Editing a minibinder against a bacterial glycosyltransferase

The target is a bacterial glycosyltransferase family 2 protein.

Target sequence: MTEISVVIITFNEERNIERCLRSVLSVADDIVVVDSFSTDKTEEICSRYPVRFIAHKFEGHIEQKNRAITQAKFPHVLSLDADEELDEQLIKSIAEVKNNWQYDGYYFNRLTNYCGKWIYHCGWYPDKKLRLWDSRKGAWAGENPHDRYDMIPDSTNKYIAGNLNHYSYYSIADHLMQVNKFTDIASRELFKKNKKPSLFDITFRPWWKFVRDYFFRAGFLDGYYGFVICIISAHANFLKYAKLRQMWKMKI

Starting binder: DDEDDEEIEEIKEDGKELKKEIAETAEWALERAGGDELTAKAIRKMYKIVLKIMEKWEKILLKFFF

In silico complex, binder last:
Amino acid sequence: MTEISVVIITFNEERNIERCLRSVLSVADDIVVVDSFSTDKTEEICSRYPVRFIAHKFEGHIEQKNRAITQAKFPHVLSLDADEELDEQLIKSIAEVKNNWQYDGYYFNRLTNYCGKWIYHCGWYPDKKLRLWDSRKGAWAGENPHDRYDMIPDSTNKYIAGNLNHYSYYSIADHLMQVNKFTDIASRELFKKNKKPSLFDITFRPWWKFVRDYFFRAGFLDGYYGFVICIISAHANFLKYAKLRQMWKMKI
Amino acid sequence: DDEDDEEIEEIKEDGKELKKEIAETAEWALERAGGDELTAKAIRKMYKIVLKIMEKWEKILLKFFF
Repeated sequence: MTEISVVIITFNEERNIERCLRSVLSVADDIVVVDSFSTDKTEEICSRYPVRFIAHKFEGHIEQKNRAITQAKFPHVLSLDADEELDEQLIKSIAEVKNNWQYDGYYFNRLTNYCGKWIYHCGWYPDKKLRLWDSRKGAWAGENPHDRYDMIPDSTNKYIAGNLNHYSYYSIADHLMQVNKFTDIASRELFKKNKKPSLFDITFRPWWKFVRDYFFRAGFLDGYYGFVICIISAHANFLKYAKLRQMWKMKI
Repeated sequence: DDEDDEEIEEIKEDGKELKKEIAETAEWALERAGGDELTAKAIRKMYKIVLKIMEKWEKILLKFFF
């Protein structure tokens, strides 16, 4: 049986961390939590579980994630965010991998909870994540929110069944706050690439974004919140290009 | 002028990219239909409508500069 370390980075996750920790208890042989000096009950909650709690200043998402791996007891690592949870099928799949580890890495789908509803459409699912691997064969790379685990060439990866539950939105307000943050980031990325926004980008693309997500991607099957998500996603598309156009006019 | 010419070229380039995106989206949806003929007919009809709207939208935007 292969022993695995579960590694988690956290900052002010009192709302989420207990659910995350409970979901890994049956499969984890080592649990490492690297905390960026939380000021809420995160540390208190973690102290109730068999975790190695390590405080370290935040120098970036990738830096913290890689630091958590260096603290792992075992080379086979499951990497989770504090607001994530293994579902029952994924727990079973990981236990099977532990009994017969055959690939360099394993990926599975992340399923997002939006205001209490699981979102299977809108272009949000499937969402494949490579999170279980031989840590001797890779490292976290990229930049937030485009963090990715890069494995060495010729590495093998296998899909396993089950969902990584993700509790990212407890309210519509949470979603809108994230939209403002990510459209700033996305518009800056496009500006660095010299993308000059057209009137098509500002007018047609938001309309098309809604039609694509709600009709072609079957967002209507996610009910009321599917409609809400698709409206807000179209607005986010508008904001991204509107912010980009503003940057070009101001020559920032 | 030079700014109008740049905007015209960006609109034309985006139009080509959008046509490709719309086609790819329709293909994705047709694969998910799993052979259901009624669903496939609805997807193809929606594709034709969206493409026509996009092309008319492009013409309106380009007339802004002429």

Every structure and outcome here is a computed prediction, and none has been tested by experiment.

1. The first edit is E21D, in the binder's first helix, where Glu21 forms a salt bridge with the target's Arg205. The predicted call is no real change in binding, so the starting design remains the current lead. The shorter Asp21 pairs with the target's Arg212 and hydrogen bonds to Trp208. The binder's Asp14 picks up Arg205, while its Ile11 loses touch with the target's Phe200. These exchanges appear to roughly cancel.

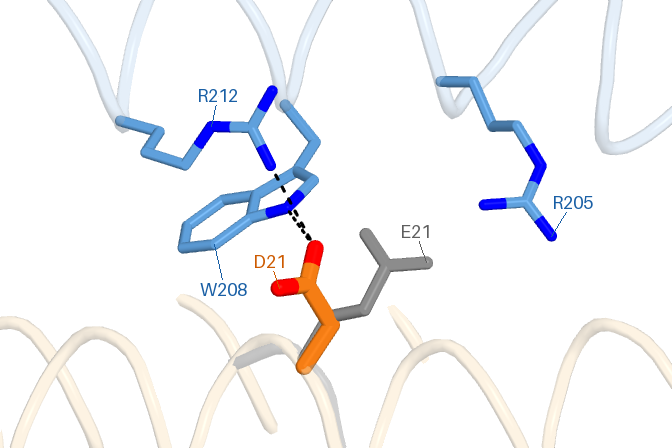
E21D with the target's Arg205, Trp208 and Arg212, showing the old side chain in gray, the new one in orange and target residues in blue. These views use one predicted model apiece and draw its polar contacts as dashes; the discussion ignores those that don't recur across predictions.

2. E6D shortens Glu6, which sits early in the first helix and makes a salt bridge with Lys196 in a target loop. The binder's predicted hold stays about as it was, and the edit is set aside. Asp6 has no lasting contact with the target, suggesting that the bridge contributes little, as is common for exposed charge pairs.

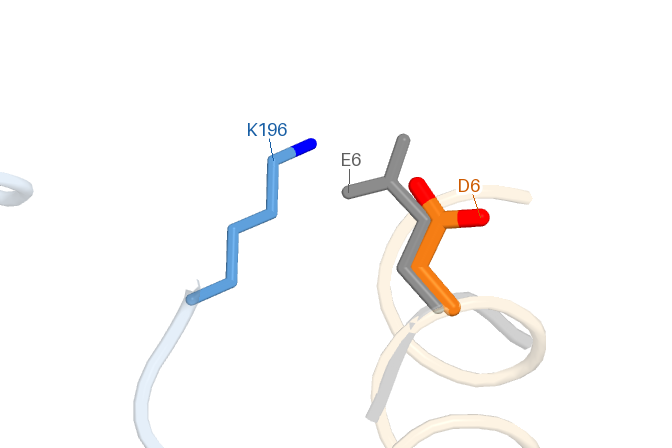
E6D with the target's Lys196.

3. D36N swaps an acid for a neutral amide in the loop between the binder's helices, where Asp36 has no consistent target contact. Predicted affinity increases, and this variant becomes the current lead. Asn36 also stays clear of the target, so the contacts do not explain the gain. An effect on the loop's shape or the binder's overall charge is possible.

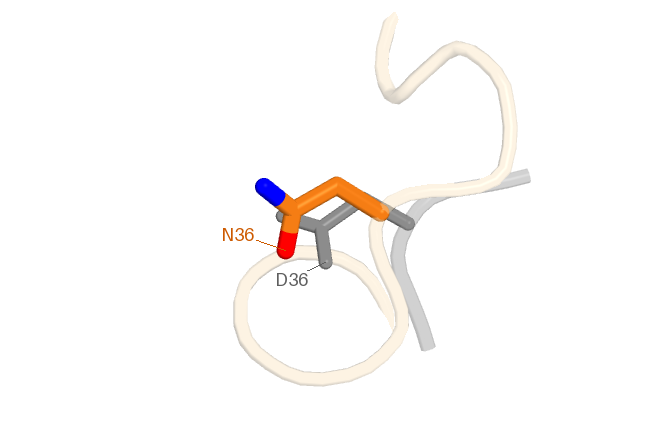
D36N, with no target residue near enough to be drawn.

4. T25S removes a methyl group from Thr25, a first-helix residue that rests against the target's Trp208, Arg212 and Phe216. The edit is worth a look because it hardly moves predicted binding, and the current lead keeps its threonine. Ser25 still meets Trp208 and Arg212 but no longer reaches Phe216, so that particular contact seems dispensable.

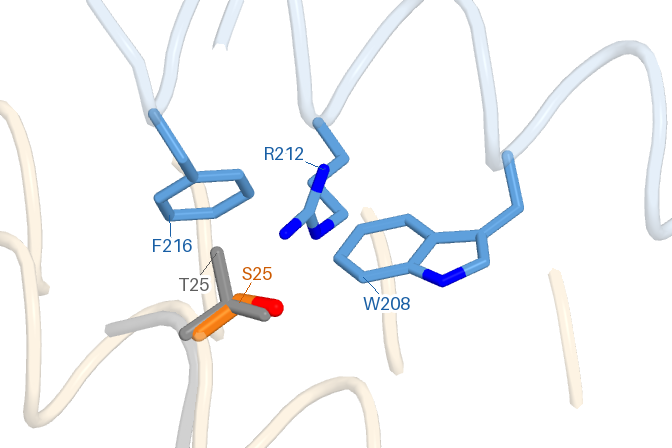
T25S with the target's Trp208, Arg212 and Phe216.

5. I53V trims Ile53, which lies in the binder's second helix against the target's Trp207. It would seem that predicted affinity stays where it was, so Ile53 remains. Valine is also branched and hydrophobic, and it still leans on Trp207, which probably explains why the missing carbon matters so little.

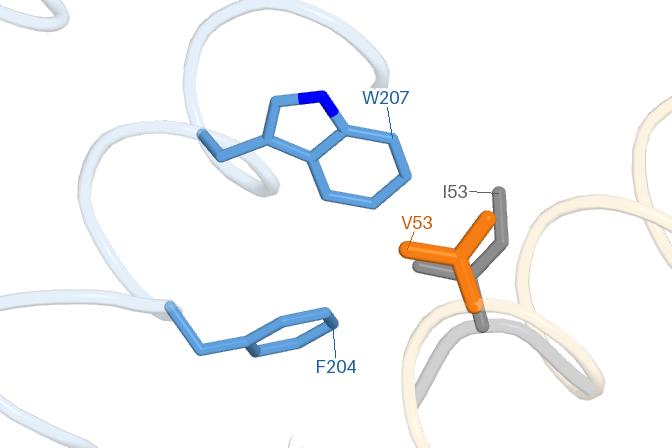
I53V with the target's Phe204 and Trp207.

6. D14Y puts a large aromatic side chain in the first helix. The existing Asp14 forms a salt bridge with the target's Lys195, hydrogen bonds to Ser198 and touches Phe200, but it also sits near the like charge of Asp201. The prediction here is reduced binding, and the edit is dropped. Tyr14 lies against Ser198, Phe200 and Asp201, and hydrogen bonds to Asp201 and Arg205. However, the Lys195 bridge and Ser198 hydrogen bond are gone, and the binder's Leu18 loses its contact with the target's Arg205. The ring may be too bulky to fit without disturbing its neighbors.

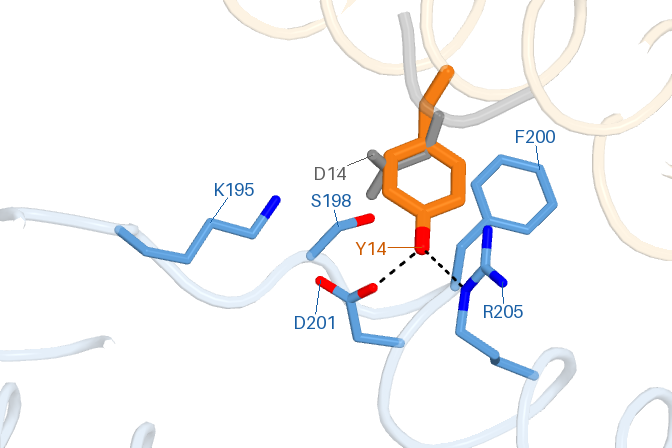
D14Y with the target's Lys195, Ser198, Phe200, Asp201 and Arg205.

7. D14S replaces the same aspartate, with its bridge to the target's Lys195 and its proximity to Asp201, with a small, neutral residue. The modelled hold is tighter, and this variant becomes the current lead, carrying D36N with it. Ser14 keeps the Ser198 hydrogen bond and the Phe200 contact, and it now hydrogen bonds to Asp201. The binder's Glu17 takes over Lys195, and its Glu7 regains a hydrogen bond to the backbone of the target's Leu199, seen in the starting design. Tyrosine also removed the charge, so the likely advantage of serine is that it relieves the repulsion while staying small.

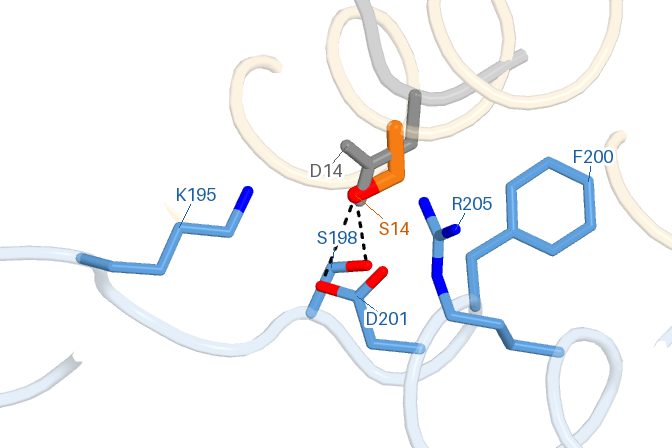
D14S with the target's Lys195, Ser198, Phe200, Asp201 and Arg205.

8. E21D returns, now on a binder with Ser14 and Asn36, where Glu21 still pairs with the target's Arg205. Predicted affinity is maintained relative to the current lead, which keeps Glu21. This time Asp21 hydrogen bonds to the target's Trp208 and forms no salt bridge. The position apparently can trade its link to Arg205 for another polar interaction.

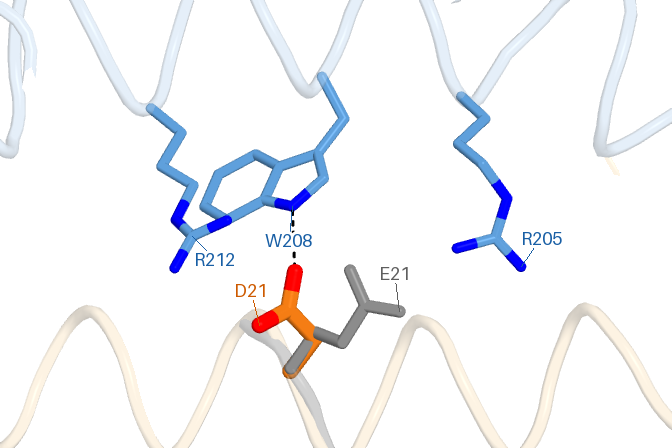
E21D with the target's Arg205, Trp208 and Arg212.

9. M54H introduces a polar ring in the second helix, where Met54 nestles against the target's Phe200 and Phe204. This one is of interest because computed binding scarcely shifts, and Met54 stays. His54 contacts both phenylalanines, though the binder's Ser14 slips away from Phe200. The flat histidine ring may cover this aromatic surface about as well as the flexible methionine does.

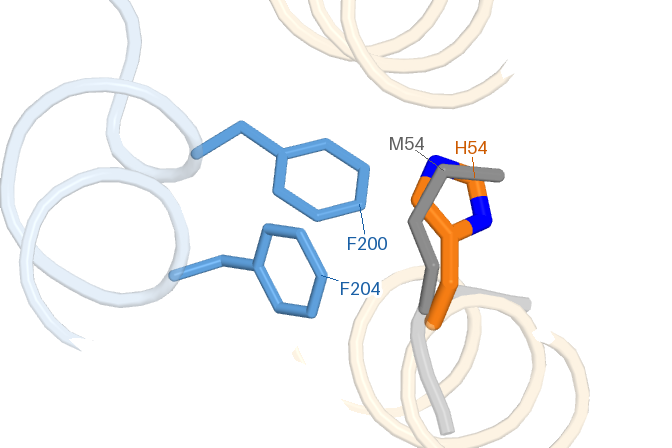
M54H with the target's Phe200 and Phe204.

10. E6L removes the charge from the binder's Glu6, which in the current lead both lies against the target's Lys196 and pairs with it. Predicted affinity appears to end up at about the same level, and the edit is not kept. Leu6 finds no stable partner, while the binder's Glu7 gains a salt bridge with the target's Arg245. Together with E6D, this suggests that little depends on position 6.

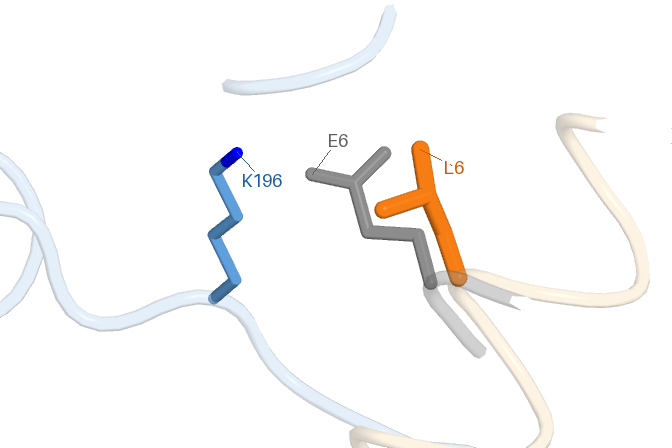
E6L with the target's Lys196.

11. E7L makes the same substitution one residue along, where the binder's Glu7 hydrogen bonds to the backbone of the target's Leu199. The predicted verdict is weaker binding, so Glu7 is retained. Leu7 makes no persistent contact with the target. A carboxylate can accept a hydrogen bond from a backbone amide and a leucine side chain cannot, so the edit probably removes an anchor for this end of the helix.

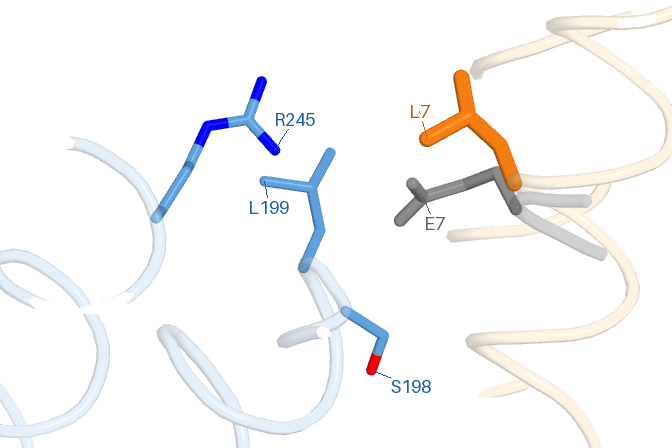
E7L with the target's Ser198, Leu199 and Arg245.

12. Y47F takes the hydroxyl off Tyr47, a second-helix residue that only grazes the target's Phe216. The binder's predicted grip is looser than that of the current lead, and the edit is discarded. Phe47 settles against Phe216, but other contacts disappear: the binder's Thr25 loses Phe216, its Met46 loses Phe215 and its Val50 loses Trp207. The new ring contact may come at the cost of the surrounding fit. Since T25S gave up Phe216 harmlessly, the other losses are the likelier culprits.

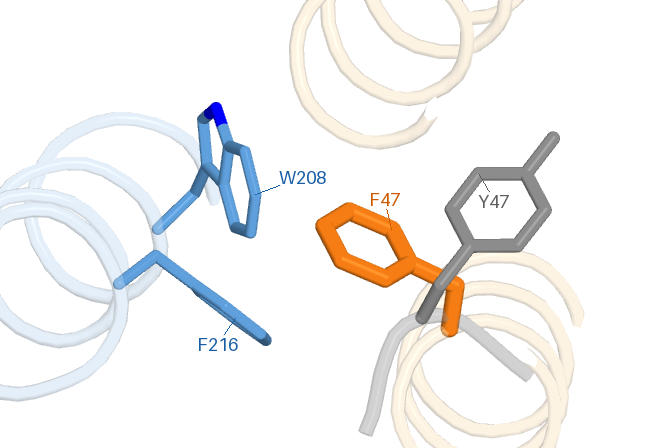
Y47F with the target's Trp208 and Phe216.

13. V50I adds a carbon to Val50, which sits in the second helix among the target's Trp207, Trp208 and Phe216. Expected affinity decreases, so the current lead keeps valine. Ile50 touches the same aromatic residues, and the binder's Glu7 gains a salt bridge with the target's Arg245, so no lost contact accounts for the drop. One possibility is that valine already fills the space and isoleucine crowds it.

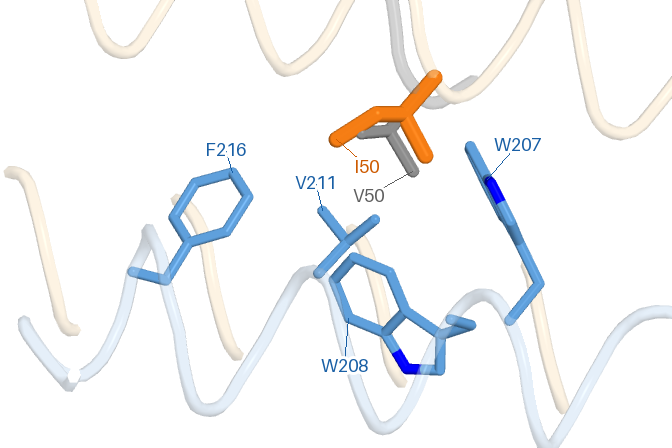
V50I with the target's Trp207, Trp208, Val211 and Phe216.

14. E10L replaces Glu10, a first-helix residue that lies along the target's Lys196 and Ser198 without forming a salt bridge. The edit merits attention because it improves predicted binding, and it joins D36N and D14S in the current lead. Leu10 touches the same loop residues, while the binder's Glu7 now rests against the target's Leu199 and pairs with Arg245. Leucine plausibly suits the hydrocarbon stem of Lys196, and it also favors a helix. The Arg245 bridge is unlikely to be the whole explanation, since it appeared with E6L and V50I as well.

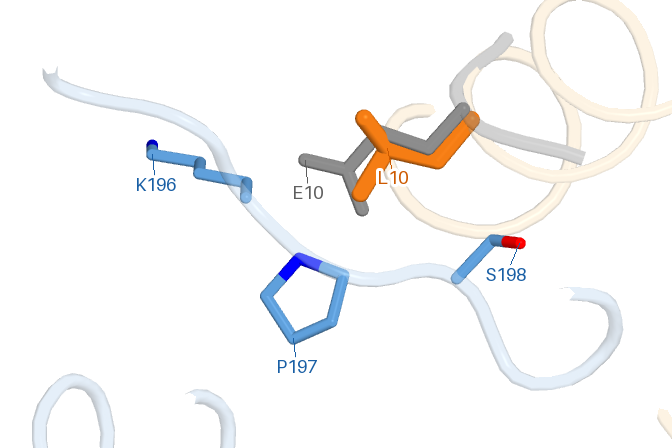
E10L with the target's Lys196, Pro197 and Ser198.

15. E21L puts a hydrophobic side chain in place of the binder's Glu21, the salt-bridge partner of the target's Arg205. Predicted affinity comes out lower, and the current lead stands. Leu21 merely brushes Arg205 and Trp208. Aspartate was tolerated here with or without a salt bridge, so the problem is probably that leucine offers neither a polar interaction nor close packing in its place.

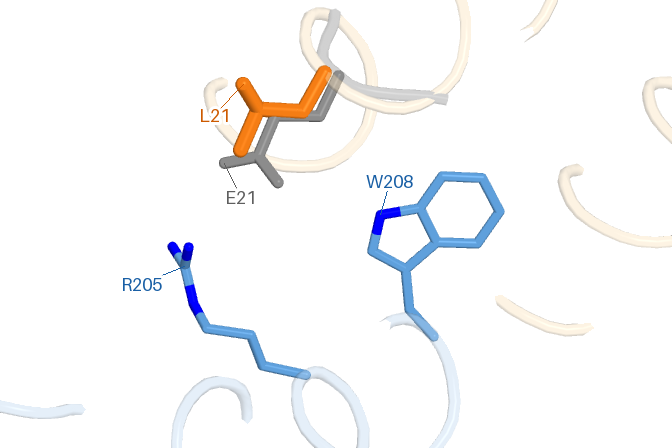
E21L with the target's Arg205 and Trp208.

The best design overall carries E10L, D14S and D36N. It is predicted to bind far better than the starting design, and its interface is modelled with confidence.

Final binder: DDEDDEEIELIKESGKELKKEIAETAEWALERAGGNELTAKAIRKMYKIVLKIMEKWEKILLKFFF

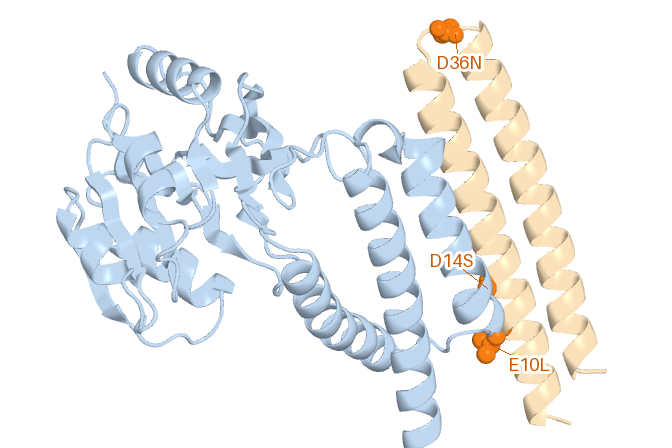
The whole final complex, with the target in pale blue, the binder in pale orange and the side chains that differ from the start as orange spheres.

The predictions favor a binder that covers the target's aromatic helical surface with well-fitted, mostly hydrophobic side chains. The binder's Ile11, Leu18, Met54 and Trp57 gather around the target's Phe200, and Trp57 also hydrogen bonds to Thr203. The binder's Ile22, Thr25, Met46, Val50 and Ile53 cover the stretch from Phe204 to Phe216, while its Leu61 and Phe65 meet Leu199. Many of these positions were never edited, so their roles rest on the modelled structure alone. Serine at 25, valine at 53 and histidine at 54 are tolerated, but valine is preferred to isoleucine at 50, and tyrosine to phenylalanine at 47.

Along the binder's first helix, the predictions favor a hydrogen-bond acceptor such as Glu7 for the target's Leu199 backbone, and leucine at 10 against Lys196. They favor a small, neutral hydroxyl at 14 for Ser198 and Asp201, and an acid at 21 near Arg205 and Trp208. Position 6 is forgiving, and asparagine is preferred to aspartate at 36, away from the interface. The things to avoid are an acid or a bulky ring at 14, extra bulk at 50, and leucine in place of the polar contacts at 7 and 21.